# Editing an antibody against a Bacillus ArsR/SmtB regulator

The target is a metalloregulator ArsR/SmtB family transcription factor from the Bacillus cereus group: MSYIIQLIFHSRIQYGVGYMEWKKYERISRELRVFSHPVRISIIRELIRCEECSVTELCNILELSQSTISQHLWRLKSCNIVMSRRSENVRIYWACHAQVKQITAILMRG

The starting binder is an antibody Fv: VH: EVQLQESGPGLVKPGGSLSLSCAASGFTFSDYRMSWVRQTPERGLEWVAYIKRDGKSSYAPSTVKGRFTVSRDNAKNTLYLQMNSLTSEDTAVYYCAATDVVVGRHFDYWGQGTLVTVSS VL: DIQMTQSPASLSASVGDRVTITCRASENIENVLAWYQQKPGKSPKLLVYNADTLEEGVPSRFSGSGSGTDFSLTISSLQPEDFATYYCQHSWDNPYTFGSGTKLEIK

Modelled complex:
Amino acid sequence: MSYIIQLIFHSRIQYGVGYMEWKKYERISRELRVFSHPVRISIIRELIRCEECSVTELCNILELSQSTISQHLWRLKSCNIVMSRRSENVRIYWACHAQVKQITAILMRG
Amino acid sequence: EVQLQESGPGLVKPGGSLSLSCAASGFTFSDYRMSWVRQTPERGLEWVAYIKRDGKSSYAPSTVKGRFTVSRDNAKNTLYLQMNSLTSEDTAVYYCAATDVVVGRHFDYWGQGTLVTVSS
Amino acid sequence: DIQMTQSPASLSASVGDRVTITCRASENIENVLAWYQQKPGKSPKLLVYNADTLEEGVPSRFSGSGSGTDFSLTISSLQPEDFATYYCQHSWDNPYTFGSGTKLEIK
């Protein structure tokens, strides 16, 4: 069983999608799964609109709790969809993934 | 085709004021963050200010903060820079620049530059 | 303020040489770094953004690399039209700052 699974994996590298191409498909698939949530889409849209803003600003605009916004920001950051920096005592976020920003713009009816 | 055209060159005495403008065409001006960047042979390139797309938030480094005011008129596709209390250290070529904030935070388009001379 | 230390300040090389220009940030800026080319009498032109993404229309002999604090721009086979000054620039935090430039001269 394990030997057959290893042969199938090796065969895909040899006869089809290369190892680096398959890793790219896996990364894109994970990014799309993280993107496809109403709260996370709304956060990304708002970060695109404001260019950058704090967790407090997002909570006020989206009318969601800080714990909810922070949980979704953590997931977005883990996939490199957003970045953050500390400015004084405030953490500032922005959308940093060009393709995700472009997809969001397309889906929002321009 | 994208074009950014700064106002013509200026000569002003120390302590004086000067207004620059930058006319934009060939792209949707209101979709771009706009910036001013200046250049001298001795100091190289220096970011002077940027203003967000809606014109409501602007930022400048401490070297010009309080003296320089950036603004934009999205209806006229024009970026402005008001420069006050000028000194010889403000002599430079001034560029306007545009950032597509969907793609990144870098300067995608640059004007040709306009020389500002602060001299007695 | 984040200082960008660019080296070398000037460089002479022959057509066909591989050249590498470096840029060091005084703080972690992740990948939020761009490279610009400027020819005499012209405005800067974007080459690379996000540290390693080549701008459309830029020849493939240009490449960027690095993350965090250490970045480089490489020209794999120098051409006569690559005579210019090259600048790195971060847009991580205000103020945005540029390196002091590398003047590349072709022998």

The site spans helical residues (I48, R49, C50, A98, K101, Q102, A105), strand residues (M83, S84, R85, W94) and two loop glutamates (E51, E52). Target residues have no prefix, while H: and L: mark the antibody's heavy and light chains, each numbered sequentially.

Every structure and every change in binding described here is a prediction, not a measurement. Each candidate is built from and compared with the reference, the best design so far.

## Candidate 1

H:V103->I and H:R105->I both fall in CDR-H3. The valine grazes A98, K101 and Q102, while the arginine forms a salt bridge with E52 and packs on W94, near the like-charged R85. The candidate scores far below the reference, with no reliable pose. The lost salt bridge is a plausible cause, though neither edit is tested alone.

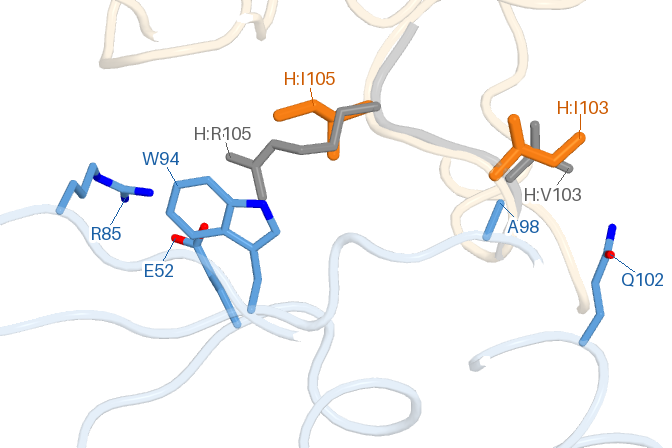
H:V103->I and H:R105->I are overlaid on the reference pose near E52, R85 and W94, with old side chains gray, new ones orange and target residues blue. Each close-up shows one of several predicted models, with close polar atoms joined by dashes; some don't hold up in repeat predictions, and the text doesn't count them.

## Candidate 2

H:K52->E reverses the charge of a CDR-H2 lysine that hydrogen-bonds to the C50 backbone and packs on E51. The result scores far below the reference, and its placement is uncertain. Glutamate cannot donate that hydrogen bond and is probably repelled by E51 and E52.

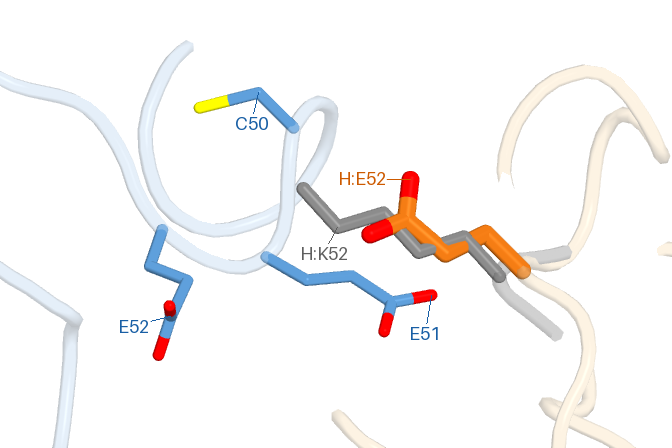
H:K52->E is shown with C50, E51 and E52.

## Candidate 3

H:R105->N replaces the partner of E52 and W94. In CDR-L3, L:W92->L replaces a tryptophan that packs on R85 and W94 and hydrogen-bonds to R85 through its backbone.

Together they score far below the reference. The pose shifts: the asparagine only brushes W94 and K101, and the leucine packs on M83 and makes a backbone hydrogen bond to W94. H:K52 and H:Y59 pick up E52, but apparently cannot compensate for the lost salt bridge and R85 packing.

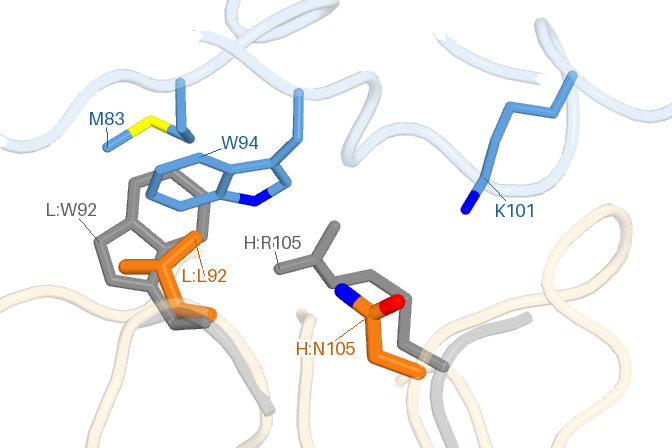
H:R105->N and L:W92->L appear with M83, W94 and K101, the old binder overlaid on the new pose.

## Candidate 4

H:R33->G in CDR-H1 and H:R53->P in CDR-H2 replace two arginines that form salt bridges with E51. H:R53 also packs on E51, bonds to it through its own backbone, and hydrogen-bonds to the backbones of I48 and R49. This pair scores far below the reference and yields no dependable pose. E51 loses two charge partners, and glycine and proline may also disturb the loops.

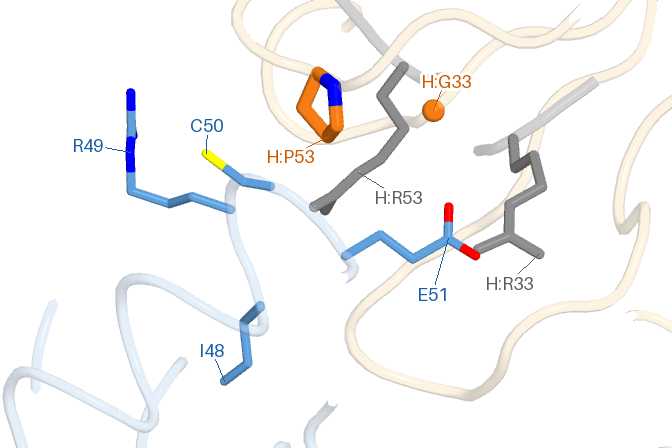
H:R33->G and H:R53->P are drawn beside I48, R49, C50 and E51.

## Candidate 5

H:R53->Y changes only the arginine that reaches I48, R49 and E51. It scores far below the reference. Tyrosine packs on R49 and C50 but keeps none of the polar contacts. A broad, rigid ring may fit here less well than a slender, flexible chain.

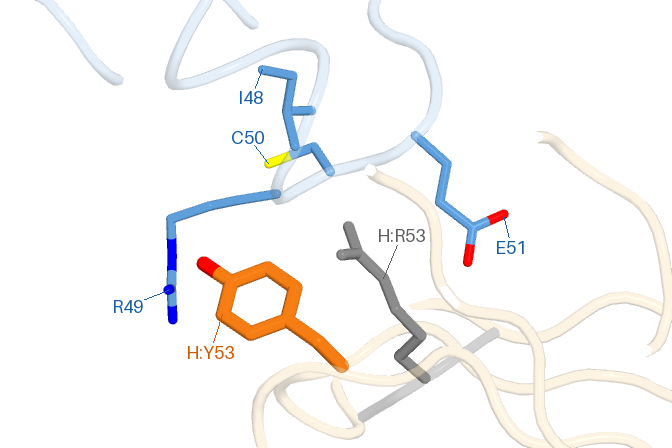
H:R53->Y is shown with I48, R49, C50 and E51.

## Candidate 6

H:R105->Y swaps the arginine at E52 and W94 for a ring, and L:N31->D alters a CDR-L1 residue that grazes M83. The candidate scores below the reference.

In a shifted pose, tyrosine packs on W94 and hydrogen-bonds to K101 and the A95 backbone, while the aspartate makes no lasting contact. These bonds seem not to repay the lost salt bridge and the light-chain packing given up on M83 and R85.

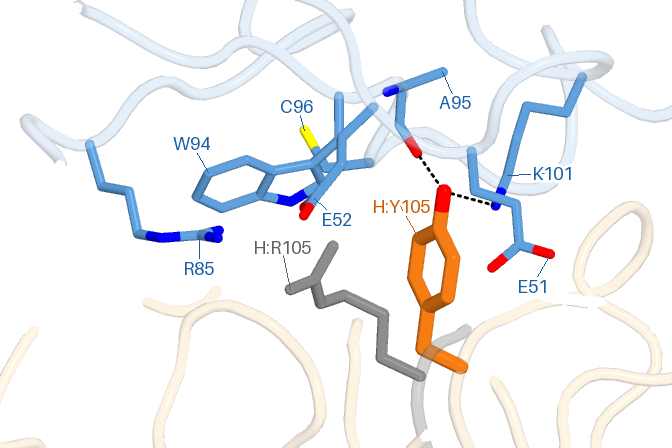
H:R105->Y is drawn with E52, R85, W94, A95 and K101.

## Candidate 7

H:R33->V replaces one of the salt-bridge partners of E51, and scores below the reference. Valine packs on E51 but cannot balance its charge. Backbone hydrogen bonds from H:R53 to E51 and from H:V102 to K101 also disappear, suggesting that a positive residue here helps seat the neighboring loops.

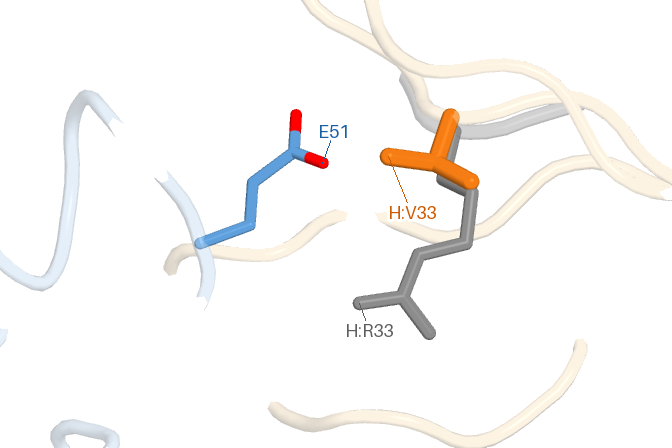
H:R33->V is shown beside E51.

## Candidate 8

L:V32->L enlarges a CDR-L1 residue that packs on M83. L:D93->A trims a CDR-L3 aspartate that packs on R85 and forms a salt bridge with it. The design scores far below the reference, without a convincing pose. Either the lost charge pair or crowding at M83 could be responsible.

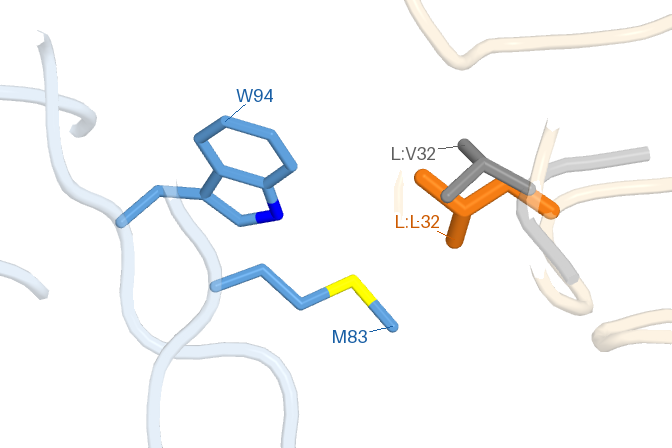
L:V32->L appears with M83 and W94.

## Candidate 9

H:R105->L puts a hydrophobic residue at the contact with E52 and W94, and L:V32->I adds a carbon to the residue against M83. This scores far below the reference, and no clear pose emerges. Leucine cannot pair with E52, which is a likely cost, but the isoleucine may contribute too.

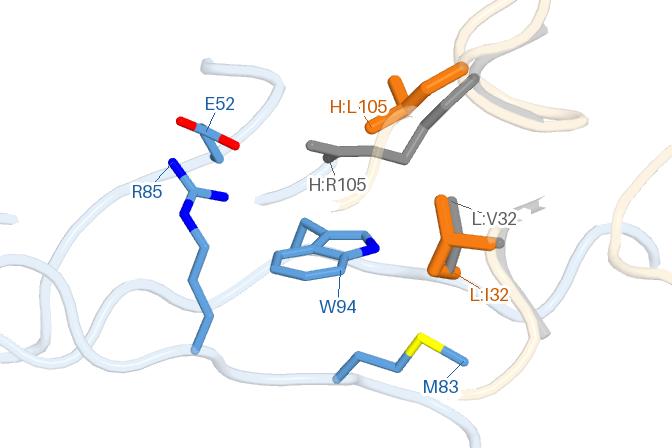
H:R105->L and L:V32->I are overlaid on the reference pose near E52, M83, R85 and W94.

## Candidate 10

H:K56->L changes a CDR-H2 lysine that has no stable contact with the target. It scores above the reference. The leucine makes no stable contact either, so the contacts do not explain the gain. The edit is carried forward in the new reference.

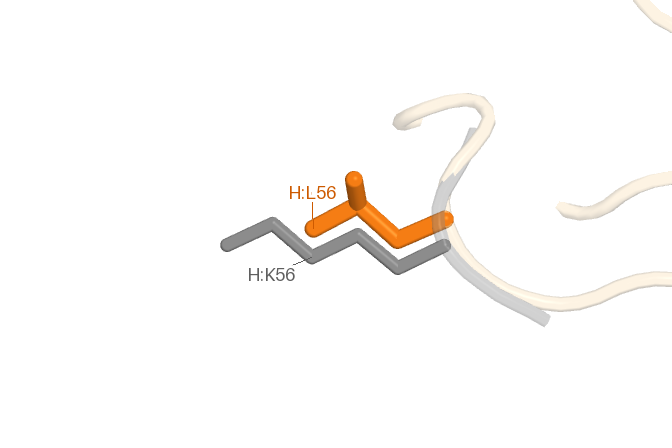
H:K56->L is shown with no target residue near enough to draw.

## Candidate 11

H:K52->R and H:R53->T change neighbors that both touch E51. The lysine also bonds to the C50 backbone, and the arginine to the I48 backbone. The pair scores far below the reference.

The new arginine packs on C50 and E51 but loses the hydrogen bond and lies near the positive R49. Threonine keeps only a backbone bond to E51. Repulsion and lost reach may both matter.

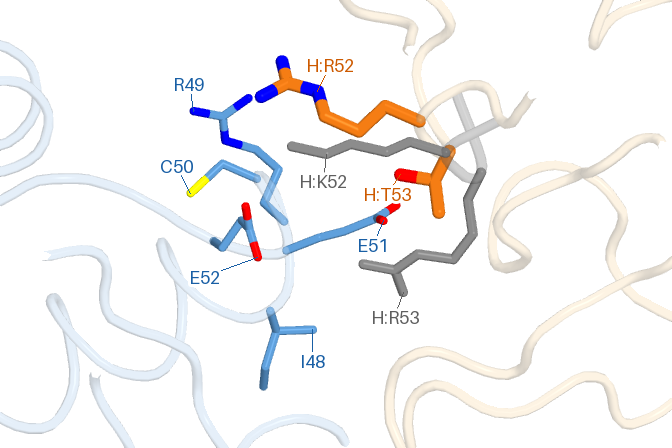
H:K52->R and H:R53->T are drawn with I48, R49, C50, E51 and E52.

## Candidate 12

H:R33->K keeps the charge of a salt-bridge partner of E51. H:V102->L lengthens a CDR-H3 residue whose steady contact in this reference is a backbone hydrogen bond to K101. The combination scores above the reference, and both edits are kept.

Lysine preserves the salt bridge and packs on E51. Leucine trades the backbone bond for packing on I48, K101 and A105. Covering this largely nonpolar patch plausibly helps, although the credit cannot be divided between the edits.

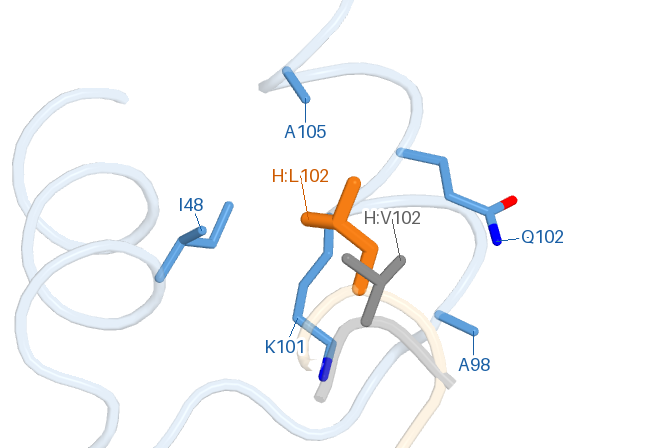
H:V102->L is shown with I48, A98, K101, Q102 and A105.

## Candidate 13

H:V101->F and H:L102->F put two rings in CDR-H3. The valine packs on E51 and makes a backbone bond to K101, and the leucine covers I48, K101 and A105. The candidate scores below the reference.

The old contacts survive, while H:F101 adds packing on I48 and K101 and H:F102 reaches Q102. The extra contact brings no benefit, perhaps because adjacent rings strain the fit.

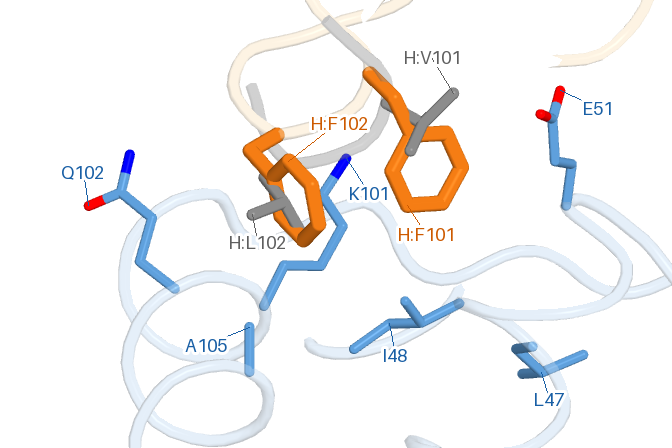
H:V101->F and H:L102->F appear with I48, E51, K101, Q102 and A105.

## Candidate 14

H:R105->G removes the side chain that meets E52 and W94, and L:D93->Q neutralizes the partner of R85. The result scores far below the reference and has no trustworthy pose. Losing a salt bridge from each antibody chain is the likely reason.

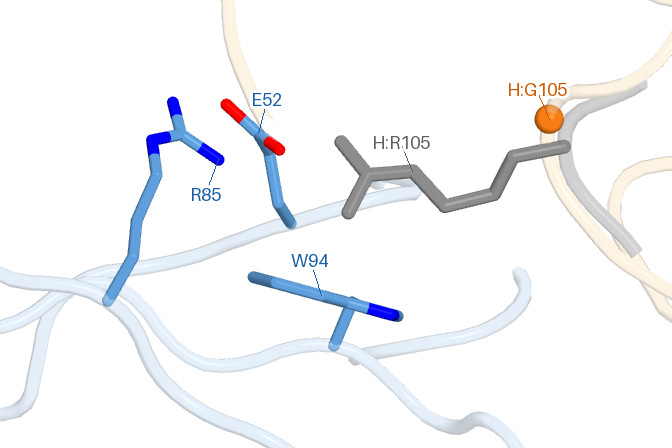
H:R105->G is overlaid on the reference pose near E52, R85 and W94.

## Candidate 15

H:L102->I moves the branch point of the side chain resting on I48, K101 and A105. It scores below the reference. Isoleucine keeps I48 and K101, and adds Q102 packing and a backbone bond to K101, but loses A105. Like valine, it branches next to the backbone, whereas leucine branches farther out and seems to fit the patch better.

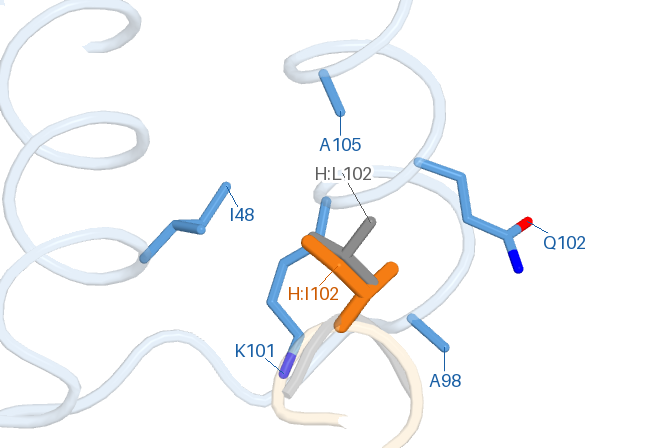
H:L102->I is drawn with I48, A98, K101, Q102 and A105.

## Candidate 16

H:R53->M replaces the arginine that pairs with E51 and bonds to the I48 and R49 backbones. L:W92->F shrinks the ring that packs on R85 and W94. This design scores above the reference, and both edits are carried forward.

Methionine only brushes I48, R49 and E51, while phenylalanine keeps the tryptophan's packing and backbone bond. H:R105 now pairs with E51 as well as E52, and H:K52 trades its E51 packing for a bond to the E52 backbone. This rearrangement may cover for the missing arginine, but neither edit is isolated.

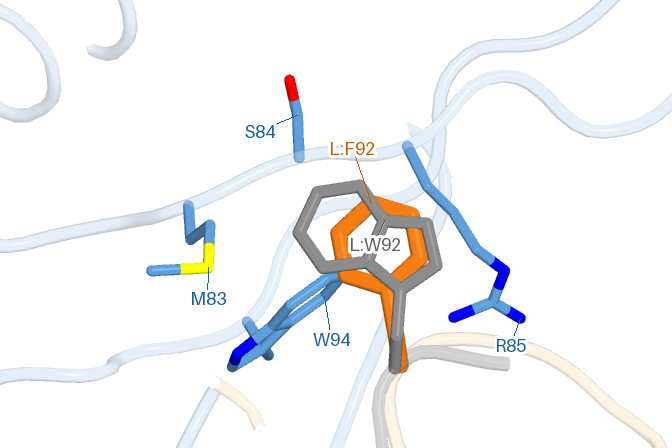
L:W92->F is shown with M83, S84, R85 and W94.

## Candidate 17

H:R105->Y, this time alone, replaces an arginine that now bridges E51 and E52 and packs on W94. It scores far below the reference, with no settled pose. As a single edit, it is the clearest evidence for arginine here, probably because a neutral ring cannot satisfy the two glutamates.

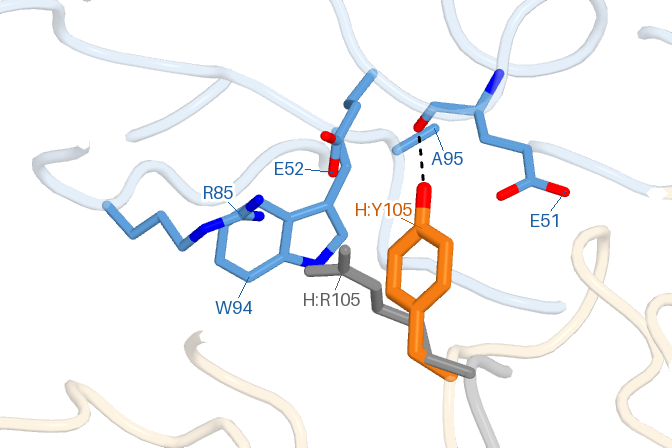
H:R105->Y appears with E51, E52, R85, W94 and A95.

## Candidate 18

H:L102->I changes the leucine that packs on I48, K101 and A105 and now makes a backbone bond to Q102. L:N94->D alters a CDR-L3 residue that lightly touches E52 and R85. Together they score below the reference.

Isoleucine again loses A105, and its backbone bond goes to K101. The aspartate sits near the like-charged E52, which may add to the cost already seen for isoleucine alone.

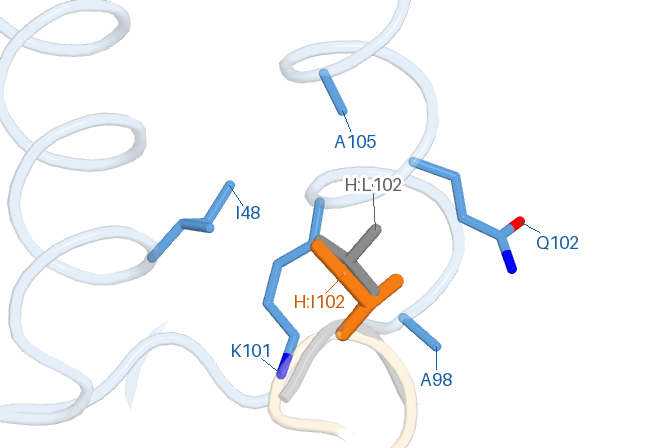
H:L102->I is shown with I48, A98, K101, Q102 and A105.

## The resulting design

The best design is candidate 16, which carries H:R33->K, H:R53->M, H:K56->L, H:V102->L and L:W92->F. It scores far above the start, and its interface is predicted with confidence.

Its sequence is: VH: EVQLQESGPGLVKPGGSLSLSCAASGFTFSDYKMSWVRQTPERGLEWVAYIKMDGLSSYAPSTVKGRFTVSRDNAKNTLYLQMNSLTSEDTAVYYCAATDVLVGRHFDYWGQGTLVTVSS VL: DIQMTQSPASLSASVGDRVTITCRASENIENVLAWYQQKPGKSPKLLVYNADTLEEGVPSRFSGSGSGTDFSLTISSLQPEDFATYYCQHSFDNPYTFGSGTKLEIK

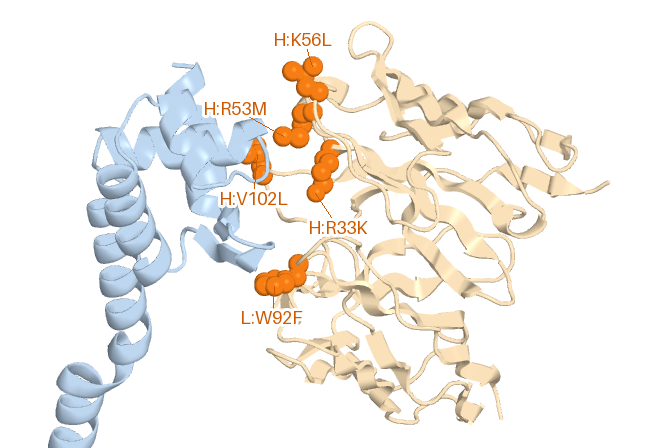
The whole final complex is shown with the target pale blue, the binder pale orange and the changed side chains as orange spheres.

## What this target wants

At E51 and E52, the predictions favor positive side chains: lysine or arginine at H:33, lysine at H:52 to bond with the target backbone, and arginine at H:105, which also packs on W94. Every candidate that replaces H:R105 scores lower. H:53 can do without its charge, at least as methionine alongside L:F92.

On the helical patch of I48, K101 and A105, they favor leucine at H:102, next to a valine at H:101 whose backbone bonds to K101. Leucine at H:56 also helps, for no visible reason.

On the strands, they favor an aromatic ring at L:92 against R85 and W94, aspartate at L:93 to pair with R85, and valine at L:32 on M83. These light-chain preferences are less certain, since they come only from paired edits.

The predictions argue against acidic residues near the two glutamates, neutral residues at H:33 or H:105, tyrosine at H:53, isoleucine at H:102, and paired rings at H:101 and H:102.